The target is a bacterial DUF2958 domain-containing protein.

Target sequence: MGSQEECEDPILHVKFFTPDGGWTWYVVEGEPLPDRDYLFYGYVIGAEPEWGNFTLSELQSVRGKFNLPVERELWFEPTPFSVIEKRGY

Starting nanobody, numbered sequentially along its chain: QVQLQESGGGLVQAGGSLRLSCAASRSINSFNKMNWYRQPPGMQRELVATITNRGSITYADSVKGRFTISRDRARNTVYLQMNSLKPEDTGVYYCNAEMTTLITGKTYEYWGQGTQVTVSS

Predicted structure:
Amino acid sequence: MGSQEECEDPILHVKFFTPDGGWTWYVVEGEPLPDRDYLFYGYVIGAEPEWGNFTLSELQSVRGKFNLPVERELWFEPTPFSVIEKRGY
Amino acid sequence: QVQLQESGGGLVQAGGSLRLSCAASRSINSFNKMNWYRQPPGMQRELVATITNRGSITYADSVKGRFTISRDRARNTVYLQMNSLKPEDTGVYYCNAEMTTLITGKTYEYWGQGTQVTVSS
């Protein structure tokens, strides 16, 4: 992120994670793409936390060390980014 | 789909100023860079100015010192302040944005519909 930008505290609406790989993707916003795909923007926690774009089809292609697919956290409620940032991951 | 909407074009006398705006339908934080292009009458579209997500800015030589690109992340808007306008600045000005995905590096590009700028002598 830009070091001098005004802090925004966007709402994270969806959480995806690798059950076997330590990666988490939080979705701030998204829009449909052709072929039932979606383009998301959000906060990604893996090797280093970062903001960026990813598609649903890209998430579906990710596997962790036990070859398990990415899962959507079914009980995730819309959560401000600041809550996630304070927890550290 | 991401939508970009330009505004602020119009008719202005040489030496005058205009400020163009490009409003995005989603956070401009999501774009790796945003650009202004222009298409003069009967000519090819040409790059005018670029701002990257990290804040690096570049200009075409023909507009350096006269045009300033800036952004307002809170309003999801990129601006082009155009000063000391010349008749050769006449054309349709387009907003353009690029985003690149983290997982595979796939690139998406978006264009606005354009806004007419006419500089009279």

All structures and outcomes described here are computed predictions, and none has been measured in an experiment.

Problem: What does S30->M, in the binder's CDR1, do to predicted binding?

Solution: The candidate is predicted to bind about as well as the starting design, which remains the running best. Serine rests against target Y41 and has a backbone hydrogen bond to target N53. Methionine keeps both and also reaches target E29. Elsewhere, binder I103 meets target W25 and binder T104 adds a backbone hydrogen bond to target E58, yet these extra contacts bring no clear gain.

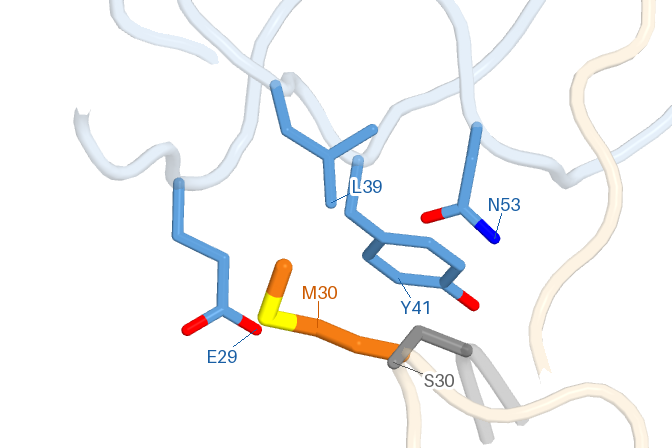
S30->M is shown with the old side chain in gray, the new one in orange, and target E29, L39, Y41 and N53 in blue. These views use one predicted model apiece and draw its polar contacts as dashes; the text follows the consensus of the predictions, so the two can differ.

Problem: How does the binder fare with R26->K in CDR1?

Solution: Predicted binding hardly moves, and the edit is dropped. Lysine lies against target E29 as arginine does and keeps the positive charge, so it plausibly fills the same role. New contacts elsewhere, including a salt bridge from binder R71 to target E5, make no evident difference.

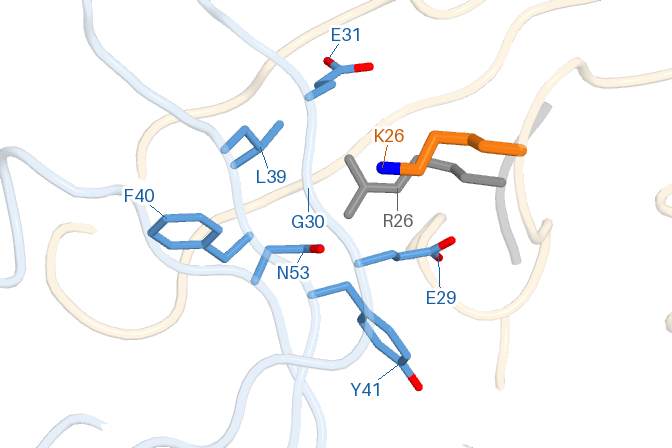
R26->K is shown with target residues including E29, G30, E31 and Y41.

Problem: What follows from Y110->K, at the end of the binder's CDR3?

Solution: This candidate is predicted to bind better and becomes the running best. Tyrosine only grazes target E31 and L39, whereas lysine forms a salt bridge with E31, on a target strand. The gain probably comes from replacing a little-used ring with a flexible, positive side chain that can reach the carboxylate.

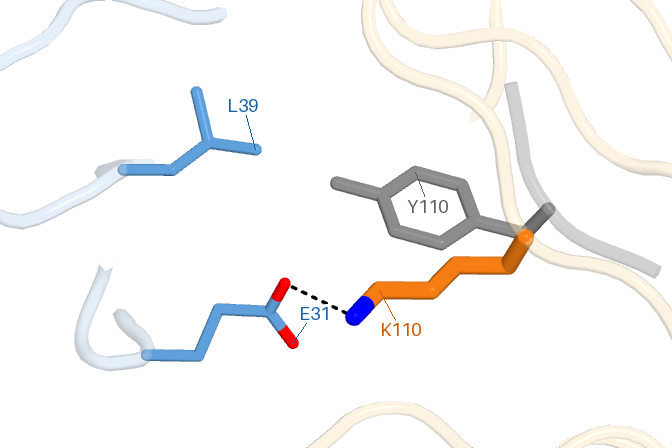
Y110->K is shown with target E31 and L39.

Problem: With binder K110 carried forward, what is the effect of T101->E in CDR3?

Solution: It is predicted to bind worse, so threonine stays. Threonine nestles against target N53, F54 and E58 and hydrogen bonds to E58. Glutamate bonds to target T55 instead and brings its negative charge close to that of E58. Nearby, binder T104 loses a hydrogen bond to target E58, although it and binder I103 gain backbone bonds there. Charge repulsion and lost packing are both likely costs.

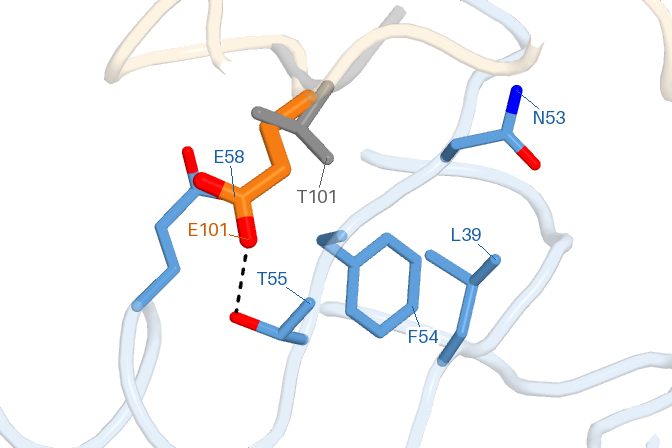
T101->E is shown with target L39, N53, F54, T55 and E58.

Problem: How does L102->F, in the binder's CDR3, compare with the running best?

Solution: The phenylalanine candidate is predicted to bind worse and is set aside. Leucine sits against target V44, E50 and G52 while its main chain hydrogen bonds to that of target N53. Phenylalanine keeps this bond but loses the E50 contact. The larger, rigid ring may fit these strands less well than a branched aliphatic group.

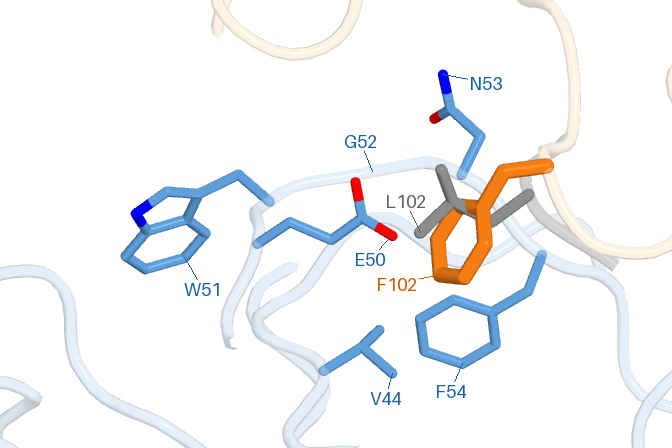
L102->F is shown with target V44, E50, W51, G52, N53 and F54.

Problem: What happens with S27->G in the binder's CDR1?

Solution: The prediction is essentially unchanged, and serine is retained. In the running best it only brushes target E29, and glycine does the same. The hydroxyl appears to contribute little at this edge of the interface.

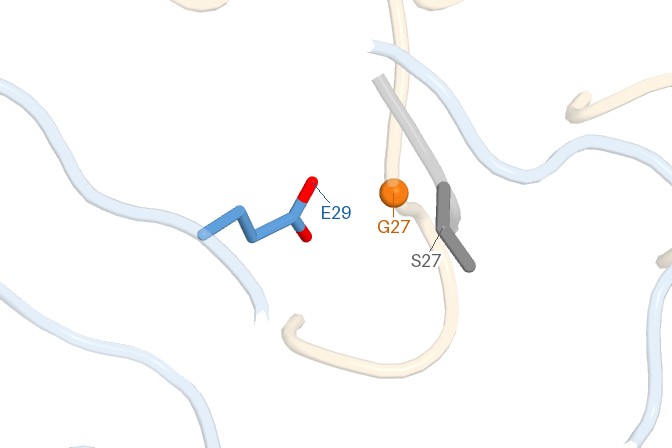
S27->G is shown with target E29.

Problem: What does S30->F do in the binder's CDR1?

Solution: The nanobody is predicted to bind worse, and the edit is discarded. Phenylalanine keeps the contact with target Y41 and adds one with target E29, but the backbone hydrogen bond to target N53 disappears. Since methionine is tolerated here, the difficulty may lie in accommodating a stiff, broad ring.

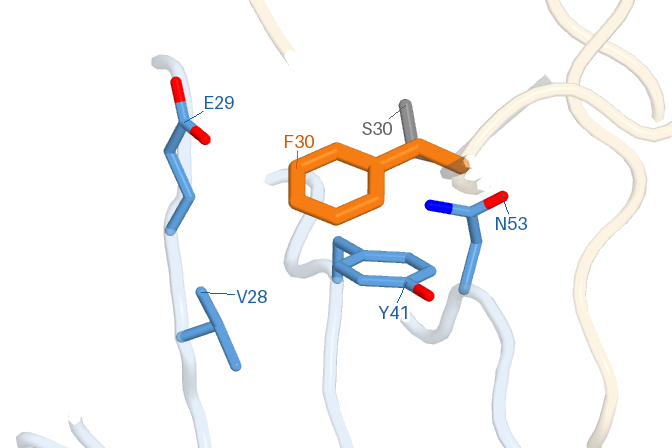
S30->F is shown with target V28, E29, Y41 and N53.

Problem: How does the binder respond to L102->I in CDR3?

Solution: The two isomers are predicted to bind about equally, so leucine remains. Isoleucine preserves the packing with target V44 and E50 and the main-chain bond to target N53, while giving up target G52. Binder R26 also gains a salt bridge to target E29. An aliphatic group of the same size seems an adequate substitute.

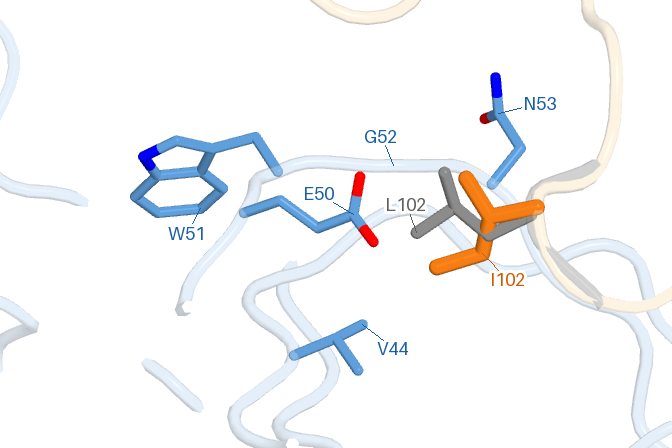
L102->I is shown with target V44, E50, W51, G52 and N53.

Problem: What comes of M99->R in the binder's CDR3?

Solution: With arginine, the design is predicted to bind better, making it the new running best. Methionine leans on target L39 alone. Arginine keeps that contact, extends to target N53 and forms a salt bridge with target E31, although binder R26 loses its packing with target E29. The long stem of arginine probably stands in for methionine while its charged tip joins binder K110 at the same acidic residue.

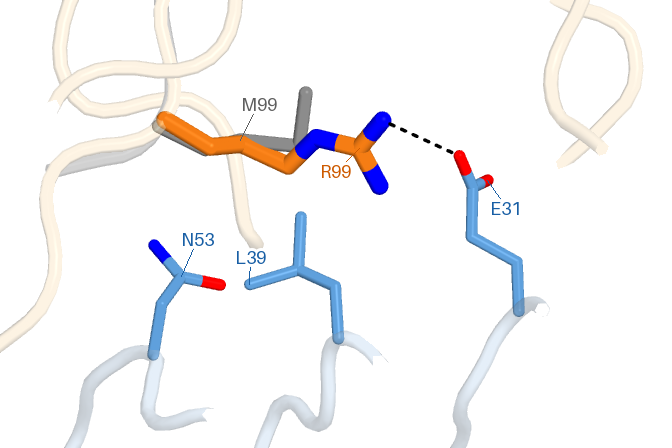
M99->R is shown with target E31, L39 and N53.

Problem: In a binder that now carries R99 and K110, what does R26->K do?

Solution: There is no appreciable change in predicted binding, and arginine stays. It now only skims target E29, G30 and E31, and lysine skims the first two. Contact this light probably gives little reason to prefer either positive side chain.

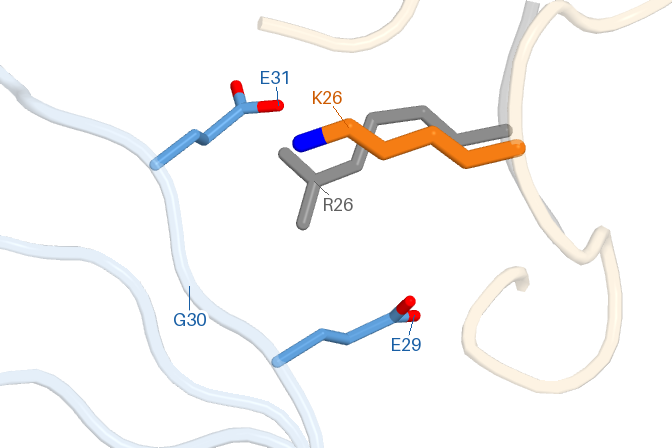
R26->K is shown with target E29, G30 and E31.

Problem: Where does K106->H, in the binder's CDR3, leave the design?

Solution: It is predicted to bind much like the running best, which is kept. Both lysine and histidine make only glancing contact with target E58. The lysine has no salt bridge to lose, which may be why a mostly neutral ring serves equally well.

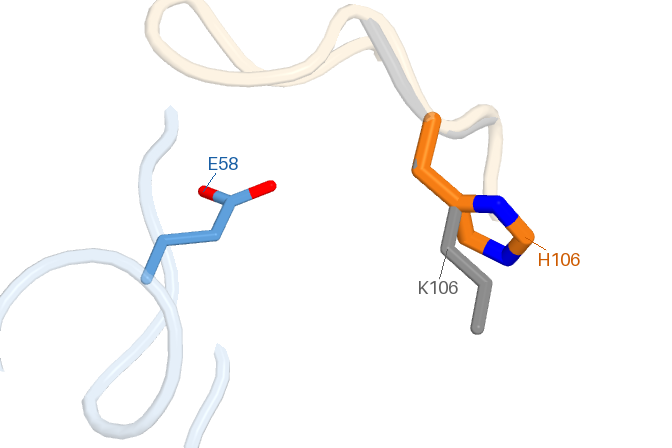
K106->H is shown with target E58.

Problem: What is the effect of R54->Q in the binder's CDR2?

Solution: Predicted binding stays level, and the edit is not adopted. Neither arginine nor glutamine holds a consistent contact with the target, so this charge seems to lie outside the working interface.

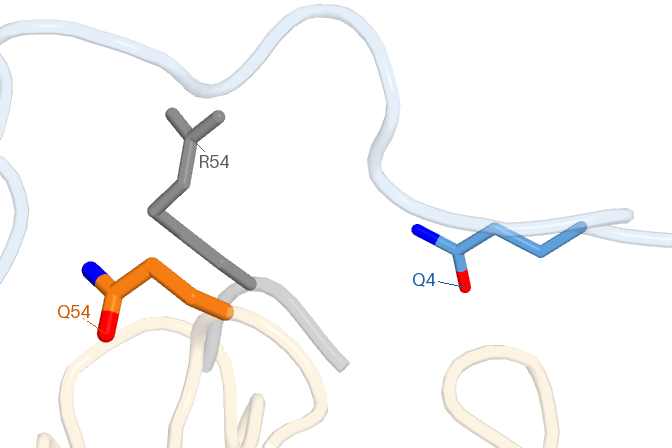
R54->Q is shown with target Q4.

Problem: How does S30->F in CDR1 fare alongside binder R99 and K110?

Solution: This candidate is predicted to bind worse, so serine is kept. Phenylalanine again touches target E29 as well as Y41, but here the backbone bond to target N53 survives. Binder R26 even gains a salt bridge to target E29, and binder R99 a hydrogen bond to target N53. Losing the backbone bond therefore cannot account for both phenylalanine results, and the contacts leave this one unexplained.

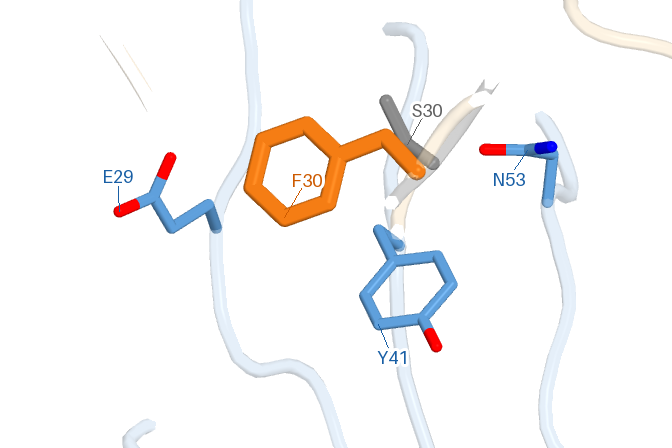
S30->F is shown with target E29, Y41 and N53.

Problem: What follows from L102->A in the binder's CDR3?

Solution: The alanine version is predicted to bind worse and is dropped. The main-chain bond to target N53 persists, but leucine's packing with target V44, E50 and G52 is gone. Binder V2 also loses its backbone bond to target E31, while binder R73 and R99 gain polar contacts. Together with phenylalanine and isoleucine, this suggests that the site prefers a medium-sized hydrophobic side chain.

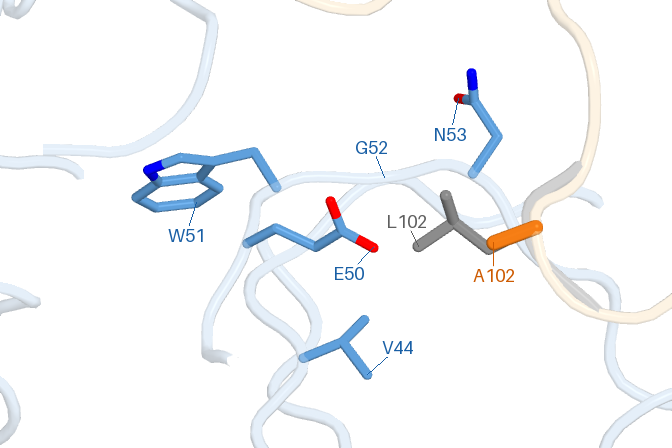
L102->A is shown with target V44, E50, W51, G52 and N53.

Problem: What happens with T101->H in the binder's CDR3?

Solution: The candidate is predicted to bind far worse, and the running best stands. No reliable placement on the target emerges, so histidine's contacts cannot be described. One possibility is that its ring does not fit where threonine tucks against target N53, F54 and E58 and hydrogen bonds to E58.

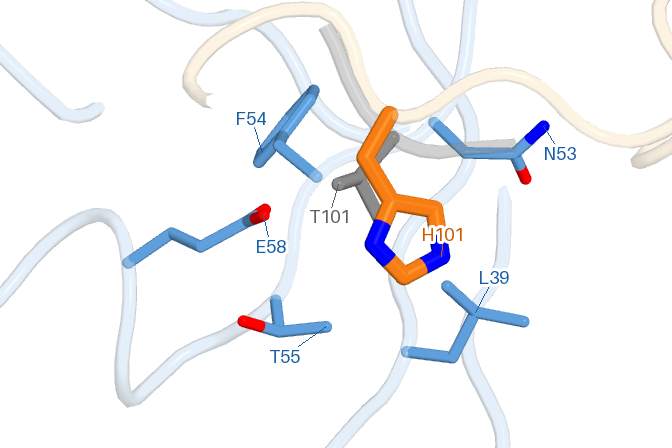
T101->H is shown with target L39, N53, F54, T55 and E58.

Problem: What does L102->I do in CDR3 with binder R99 and K110 in place?

Solution: Binding is predicted to be about the same, and leucine is retained. As before, isoleucine keeps target V44, E50 and the main-chain bond to N53, but not target G52. Neighboring binder I103 gains contact with target F54. The swap is thus tolerated with either methionine or arginine at binder position 99.

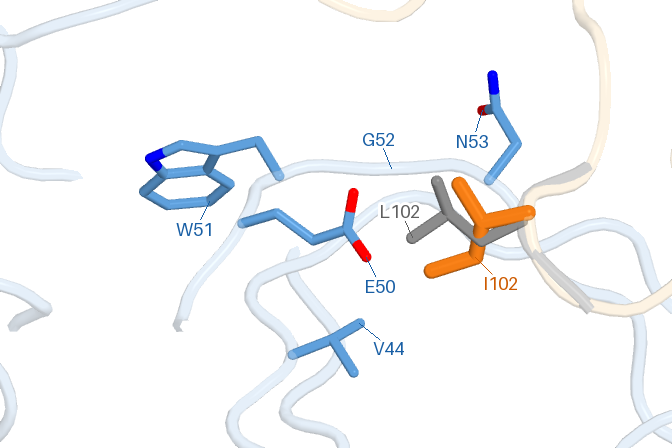
L102->I is shown with target V44, E50, W51, G52 and N53.

The best design overall carries M99->R + Y110->K. It is predicted to bind far better than the starting nanobody, and its interface is modelled with confidence.

Final sequence: QVQLQESGGGLVQAGGSLRLSCAASRSINSFNKMNWYRQPPGMQRELVATITNRGSITYADSVKGRFTISRDRARNTVYLQMNSLKPEDTGVYYCNAERTTLITGKTYEKWGQGTQVTVSS

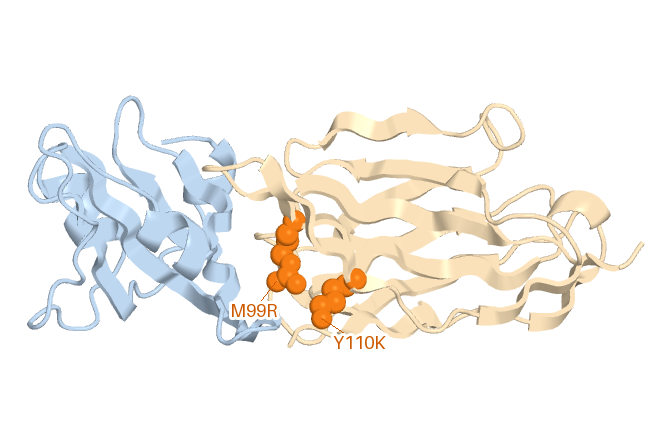
The final complex is shown with the target in pale blue, the binder in pale orange, and the side chains from M99->R + Y110->K as orange spheres.

The predictions favor a binder that holds this target mainly through CDR3. Long, positive side chains at binder positions 99 and 110 pair with target E31, and each improves predicted binding when introduced as a single edit. Placement appears to matter more than overall charge, since replacing binder R54 or K106 changes little.

At binder position 101, the predictions favor small, hydroxyl-bearing threonine, bonded to target E58. At binder position 102, they favor leucine or isoleucine against target V44 and E50, with the main chain paired to target N53. In CDR1, serine at position 30 suffices beside target Y41 and N53, and methionine is tolerated. Supporting contacts, untested by edits, include binder I103 on target E58 and V62, binder T104 on target E58, and binder Y108 on target L33, L39 and T55.

The binder residues to avoid, according to the predictions, are phenylalanine at 30, phenylalanine or alanine at 102, and glutamate or especially histidine at 101.